Biochemist: Which surface does this 64-residue minibinder cover? Its target is a type II toxin-antitoxin system RelE/ParE family toxin from Methanoregulaceae.

The target sequence is: MPWTLIYSPRAFHQIRDLPEATRKRVLEKLEGLADKPLLHLRKLKDSPLYSFRTGDYRVLCALSTKKLIICVVKIGHRKNVYKDI

The starting binder is: MDELKEMEQFLKENGEIPPKEATSKEIEEYKKQGYRVEDFGDVVFIFKDKNSKFPFVARRKKEQ

Co-folded model of the target and the binder:
Amino acid sequence: MPWTLIYSPRAFHQIRDLPEATRKRVLEKLEGLADKPLLHLRKLKDSPLYSFRTGDYRVLCALSTKKLIICVVKIGHRKNVYKDI
Amino acid sequence: MDELKEMEQFLKENGEIPPKEATSKEIEEYKKQGYRVEDFGDVVFIFKDKNSKFPFVARRKKEQ
């Protein structure tokens, strides 16, 4: 059963501020997680978050396995995304 | 993480998850029902009401 994506306010604003071509690619890749997200996500050390890589960008998300929800928390360039977590 | 806790609370309080895909007609129906919609073409963000902080996402699909 496919998982549902939801976005935090922070993640939504970060998506809105992406260049259009990058935003389209990032959103397409994220929708592709819905069937089997754990195949594409890497669990971060010392954090409840998972990381998804797309080009130079990283997407940080939390999973609710009980509700089958992927909660996108933060999106950013790989050099910056891990700050403040 | 503060964001993670907020998302978990939001999920507990809001229950139902909207459909993952929507046609253009269905998206317009969400707007008529009072949902706030941010439309990026292939992907649409849907806020359940004007006070909701956490959008749901739907992929736009072809009519049929």
């Amino acid at each position: 059963m496919p998982w549902t994506l939801i976005y935090s306010p922070r993640a939504f604003h970060q998506i809105r501020d992406l260049p259009e071509a990058t935003r389209k690619r990032v959103l397409e890749k994220l929708e592709g997680l819905a069937d089997k997200p754990l195949l594409h996500l890497r669990k971060l050390k010392d954090s409840p978050l998972y990381s998804f890589r797309t080009g130079d960008y990283r997407v940080l998300c939390a999973l609710s396995t009980k509700k089958l929800i992927i909660c996108v928390v933060k999106i950013g360039h790989r050099k910056n995304v891990y700050k403040d977590i | 993480m503060d964001e993670l806790k907020e998302m978990e609370q939001f999920l507990k309080e809001n229950g139902e998850i909207p459909p993952k895909e929507a046609t253009s007609k269905e998206i317009e129906e969400y707007k008529k029902q009072g949902y706030r919609v941010e439309d990026f073409g292939d992907v649409v963000f849907i806020f359940k009401d004007k006070n909701s902080k956490f959008p749901f996402v739907a992929r736009r699909k072809k009519e049929q």

Structural biologist: It covers a largely hydrophobic stretch of the toxin's strands and the neighbouring helices. All structures and binding changes here come from computational prediction, not from laboratory measurement.

Biochemist: For the first step, what's the verdict on the binder mutations K20E, P55D and F56D?

Structural biologist: Unfavourable, with weaker predicted binding. Binder K20 originally hydrogen-bonds to the backbone of target P2, P55 grazes target I6 and Y7, and binder F56 has no steady partner. The variant can't be placed reliably, so no single new acid can be blamed.

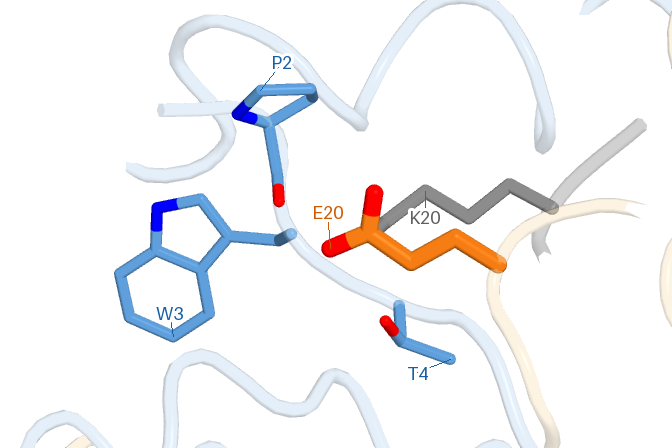
K20E overlaid on the earlier pose near target P2, W3 and T4, with the old side chain gray, the new one orange and target residues blue. In every panel, a dashed line is a polar contact in that particular model; the text goes by what most predictions agree on, which may be fewer bonds.

Biochemist: What impact does E3Q have on binding strength?

Structural biologist: Predicted strength decreases. E3, in the binder's first helix, forms a salt bridge with target R10 and rests against target V73. The new pose is uncertain, but glutamine keeps the size and removes the charge, suggesting that the charge matters.

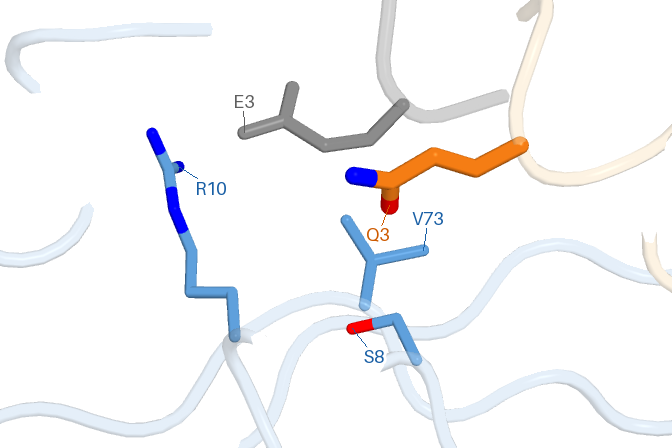
E3Q beside target S8, R10 and V73.

Biochemist: Were the binder to carry L4K, K20L and R59K, how would it fare?

Structural biologist: Likely worse than the running best, with no dependable pose. Binder L4 starts against target A62, where a charge may be unwelcome. However, the mutations also replace K20, bonded to target P2, and R59, which skims target E31.

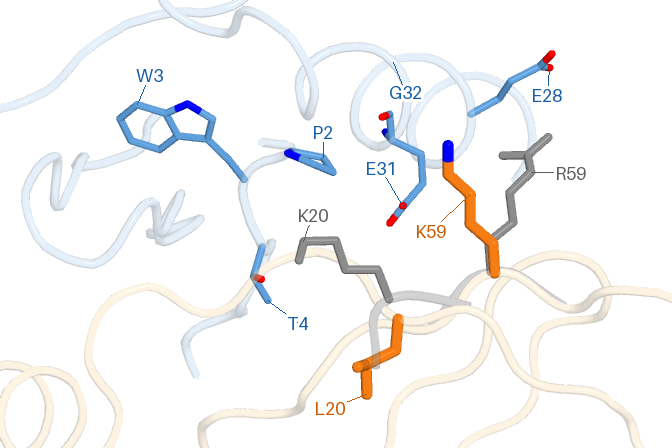
K20L and R59K overlaid on the earlier pose, near target P2, W3, T4 and E31.

Biochemist: Is M1W with K20R harmful or helpful?

Structural biologist: Neither, the predictions suggest. Binder M1 only brushes target L49, whereas tryptophan lies against target L49, V73 and I85. Arginine trades the bond to target P2 for a salt bridge with target E31, and binder E3 leaves target V73. The new contacts bring no net gain, so the starting design stays.

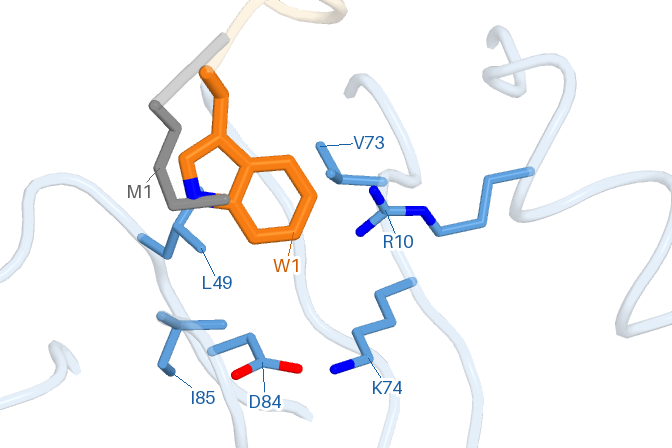
M1W among target residues including L49, V73 and I85.

Biochemist: What's the verdict on M7Y with P55D?

Structural biologist: Unfavourable: modelled binding weakens. M7, on the binder's first helix, sits against target C71, and a rigid ring may fit there less easily than flexible methionine. That is tentative, since the pose is unresolved and P55D could be responsible.

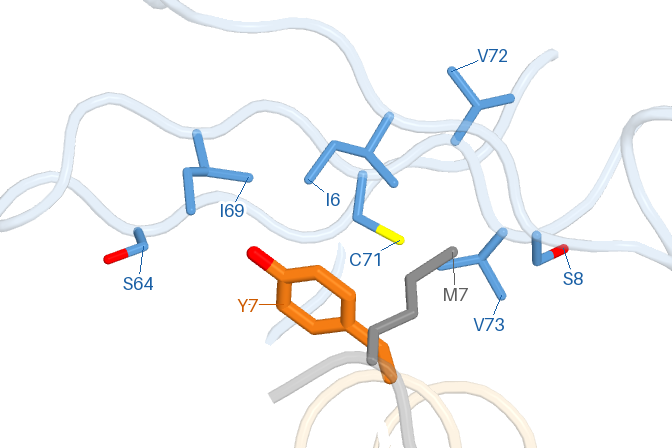
M7Y near target I6, S8, I69 and C71.

Biochemist: And the impact of M7Y with P55F?

Structural biologist: Computed binding strength decreases again, without a trustworthy pose. Putting a hydrophobic ring instead of an acid near target I6 and Y7 doesn't rescue the design, although neither mutation is isolated.

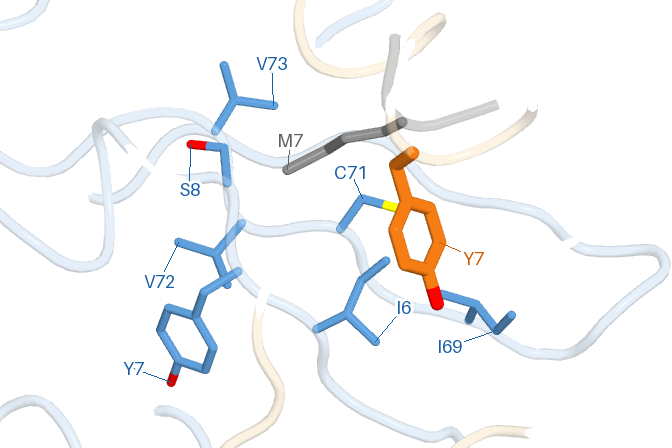
M7Y overlaid on the earlier pose, near target I6, Y7 and C71.

Biochemist: How would the binder fare with K20Y alone?

Structural biologist: Likely on par with the running best, which stays. This loop position loses its bond to target P2 and finds no stable replacement. Elsewhere, binder L4 shifts from target A62 to L49, while binder E3 and K53 gain packing with target R10 and P9, respectively. The lost bond seems dispensable here.

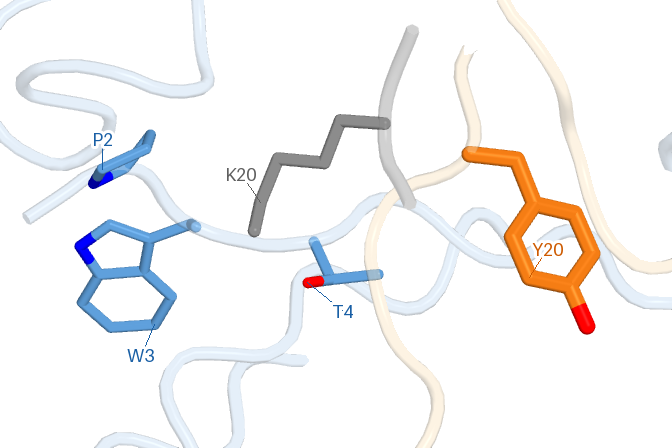
K20Y beside target P2, W3 and T4.

Biochemist: Is combining E3Q, F45Y and F47D harmful or helpful?

Structural biologist: Harmful, by prediction. Binder F45, on the second strand, meets target Y7, F12 and L27, and binder F47 also leans on target F12. The variant's placement is unclear. Polar groups may suit this greasy patch poorly, but E3Q is already unfavourable alone.

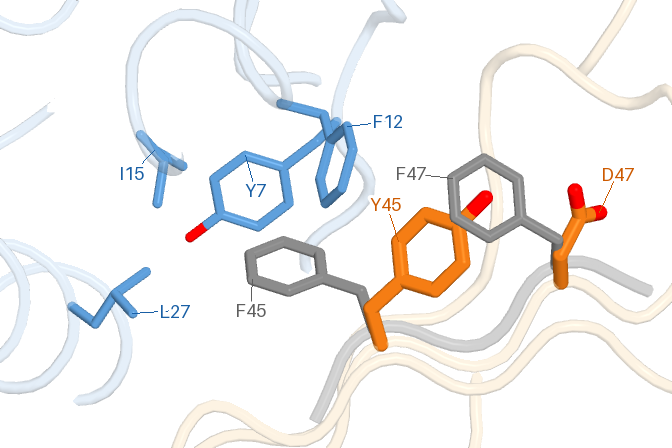
F45Y and F47D overlaid on the earlier pose, with target Y7, F12, I15 and L27.

Biochemist: What's the verdict on L4F?

Structural biologist: Favourable: predicted binding improves, and L4F enters the running best. Leucine rests on target A62, yet phenylalanine merely grazes target L63. Binder F54 gains contact with target Y7, but the local contacts don't explain the improvement.

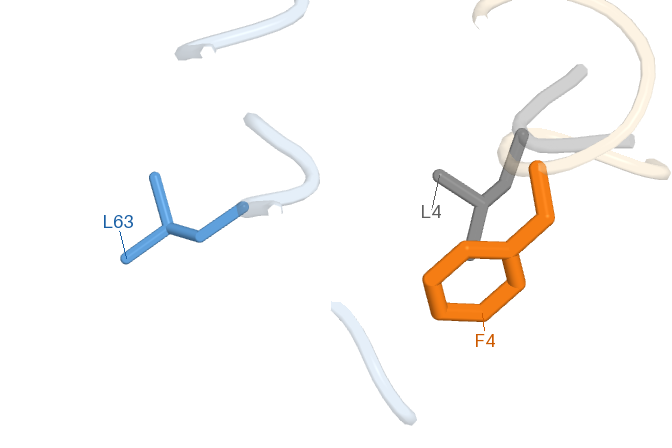
L4F near target L63, with the old binder overlaid on the new pose.

Biochemist: What does P55E do to binding strength?

Structural biologist: Predicted strength falls sharply. This binder loop proline only brushes target Y7, and the variant has no reliable pose. Proline's constrained backbone may shape the loop, which would also fit the setbacks in steps containing P55D and P55F.

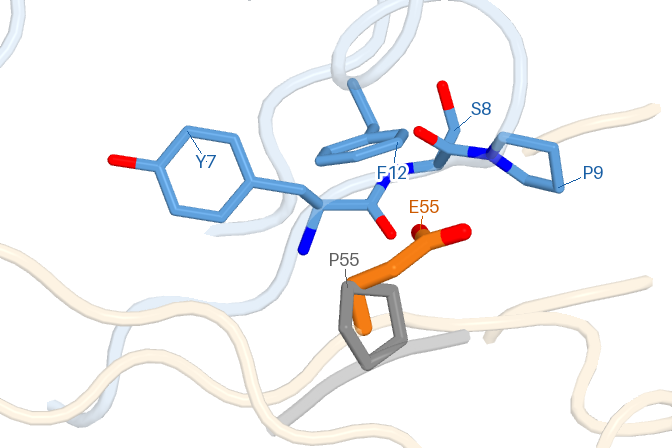
P55E beside target Y7, S8, P9 and F12.

Biochemist: Were it to carry F47W and V57Q, how would it compare?

Structural biologist: Likely better than the running best, so both are carried forward. Tryptophan keeps the contact with target F12. On the binder's third strand, valine simply lies against target Y7, whereas Q57 contacts target L5 and Y7, pairing backbones with the former and hydrogen-bonding to the latter. Binder M7 also gains target Y7 and S8. The added bonds plausibly help, but the credit can't be divided.

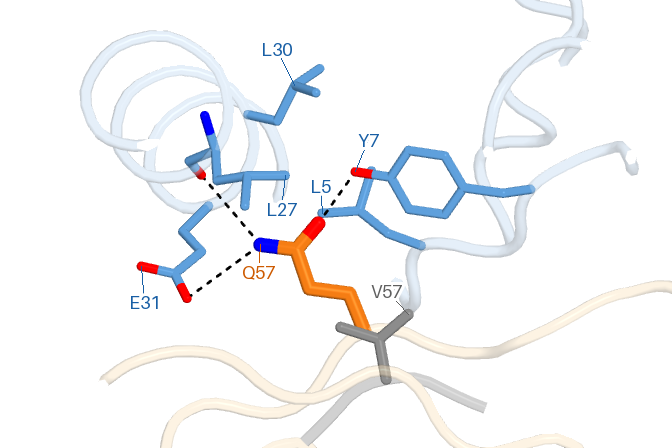
V57Q with target L5, Y7, L27, L30 and E31.

Biochemist: Is F40N harmful or helpful?

Structural biologist: Harmful, as modelled. The binder's loop phenylalanine lies against target F12, R16 and R23, while asparagine holds none of them. Binder V43 and F45 also lose target L27 and I15, respectively. A broad ring probably suits the target's aromatic ring and long arginine side chains.

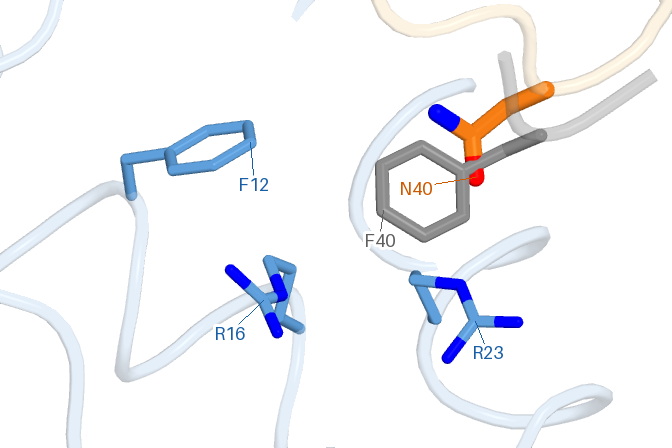
F40N beside target F12, R16 and R23.

Biochemist: What's the verdict on F4M, F40L and K53N?

Structural biologist: Unfavourable, with much weaker predicted binding. Methionine keeps target A62, which binder F4 now contacts, and adds target L49, while binder position 53 stays peripheral. Leucine at 40 barely reaches target R23, and binder M7 loses target I6, Y7 and S8. Lost packing may outweigh gains such as a salt bridge from binder E38 to target R16.

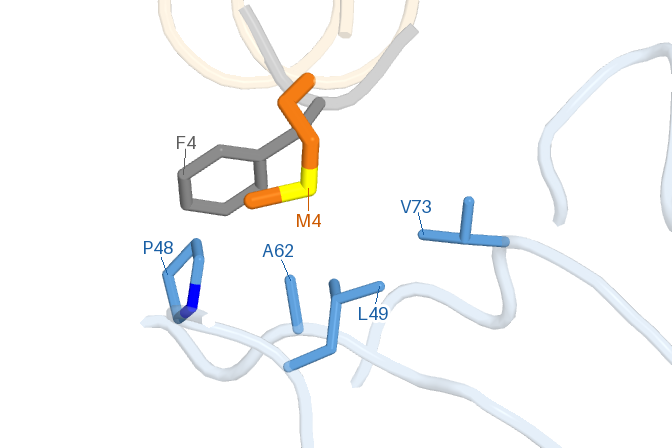
F4M with target P48, L49, A62 and V73.

Biochemist: What impact do L11I, E26Q and E38Q have?

Structural biologist: Computed binding strength is essentially unaffected, so none is kept. Isoleucine retains target K67 and I69 and adds target I6 and C71. Binder position 26, in the second helix, has no steady target contact either way, and position 38 stays against target F12 with or without its charge.

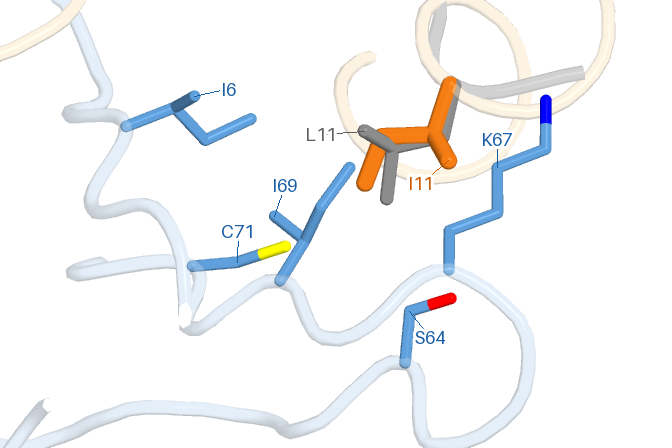
L11I among target I6, S64, K67, I69 and C71.

Biochemist: How would L11V, F40N and F54D fare together?

Structural biologist: Likely far worse than the running best. Beforehand, binder L11 meets target I69, F40 covers the patch around target F12, and F54 contacts target I6, S8 and P9. No credible pose emerges afterwards, but stripping hydrophobic bulk from several patches is a plausible cause.

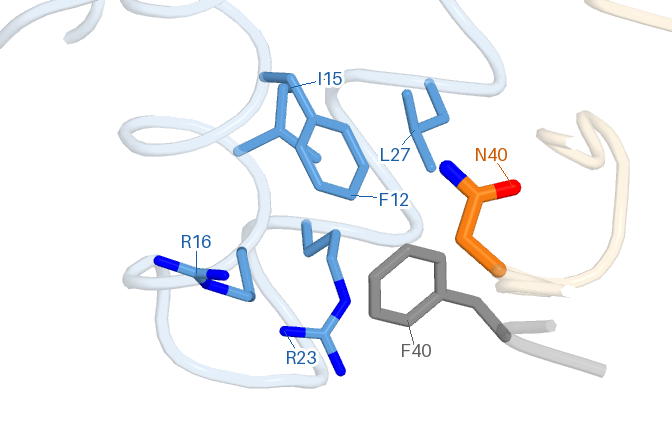
F40N overlaid on the earlier pose, near target F12, R16 and R23.

Biochemist: Are F4L, E38Q and F56Y together harmful or helpful?

Structural biologist: Very helpful, by prediction, giving a new running best. The restored leucine keeps target A62 and adds target V73. Binder Q38 still meets target F12, and Y56 lies on target T4 and I6, as phenylalanine does. Such small contact changes don't explain so large a gain, or show which mutation matters.

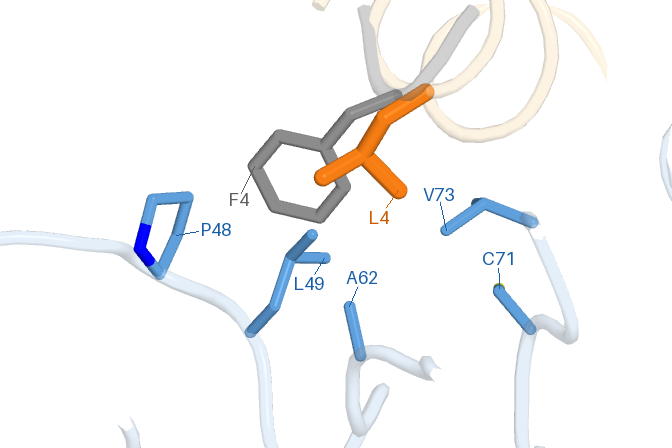
F4L with target P48, L49, A62, C71 and V73.

Biochemist: What's the verdict on L11M with Q57L?

Structural biologist: Strongly unfavourable for modelled binding. Methionine keeps target K67 and I69 and adds target S64. Binder Q57 hydrogen-bonds to target Y7 and the backbones of target L5 and L27, but leucine only rests against target L27. Losing that network is the likelier cause, though binder L4, I17 and K20 also shed contacts.

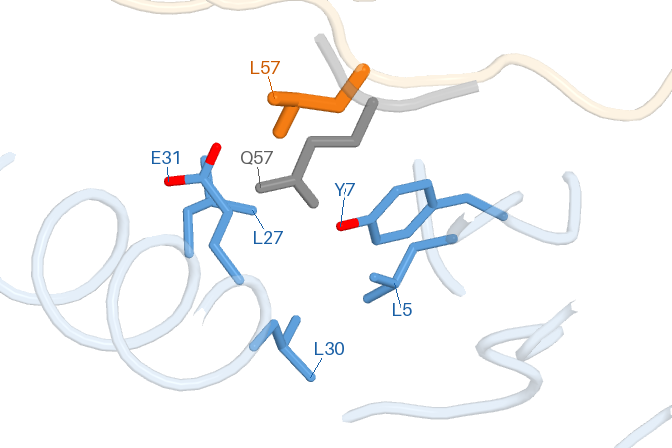
Q57L with target L5, Y7, L27, L30 and E31.

Biochemist: And the impact of L11F with K20Q?

Structural biologist: Expected binding strength drops steeply. Phenylalanine keeps leucine's partners and adds target I6. Glutamine retains lysine's hydrogen bond to target T4 and gains one to target P2, but loses packing against target W3 and T4. Binder E3 loses its bond to the backbone of target R10, and binder F45 loses target I15. The interface may be shifting, through either mutation.

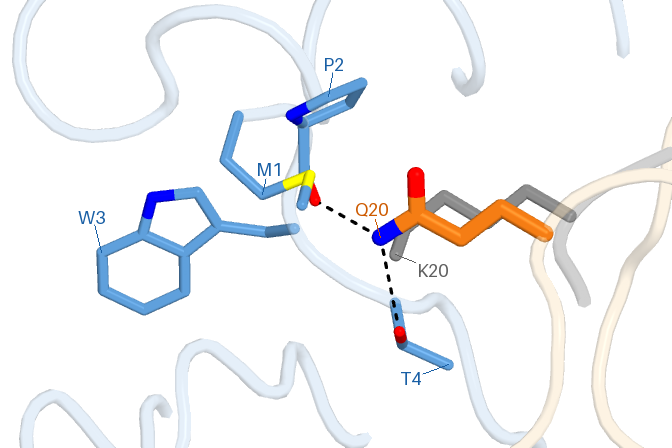
K20Q beside target M1, P2, W3 and T4.

Biochemist: Which design is best overall?

Structural biologist: The one carrying E38Q, F47W, F56Y and V57Q, with position 4 back to leucine. Its interface is confidently modelled, and it is predicted to bind far better than the start.

Its sequence is: MDELKEMEQFLKENGEIPPKEATSKEIEEYKKQGYRVQDFGDVVFIWKDKNSKFPYQARRKKEQ

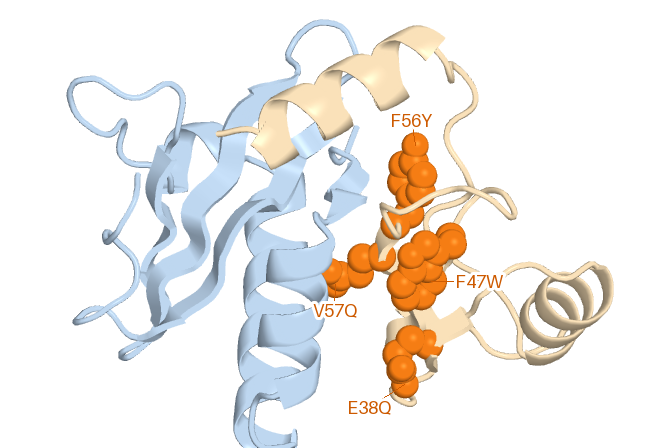
The final complex, with the target pale blue, the binder pale orange and side chains that differ from the start as orange spheres.

Biochemist: So what does this target want from a binder?

Structural biologist: The predictions favour aliphatic side chains at binder positions 4, 7 and 11 over target A62, C71 and I69, with glutamate at 3 near target R10. They favour aromatic rings at binder 40, 45 and 47 around target F12, with Q38 alongside. Along the target strand from T4 to Y7, they favour binder P55, an aromatic at 56 and a hydrogen-bonding glutamine at 57, though several of these preferences rest on combined mutations.

They argue against neutralising binder E3, shrinking F40 or replacing P55, and more tentatively against rings at 7 or 11 and leucine at 57. Extra contacts alone don't reliably improve predicted binding.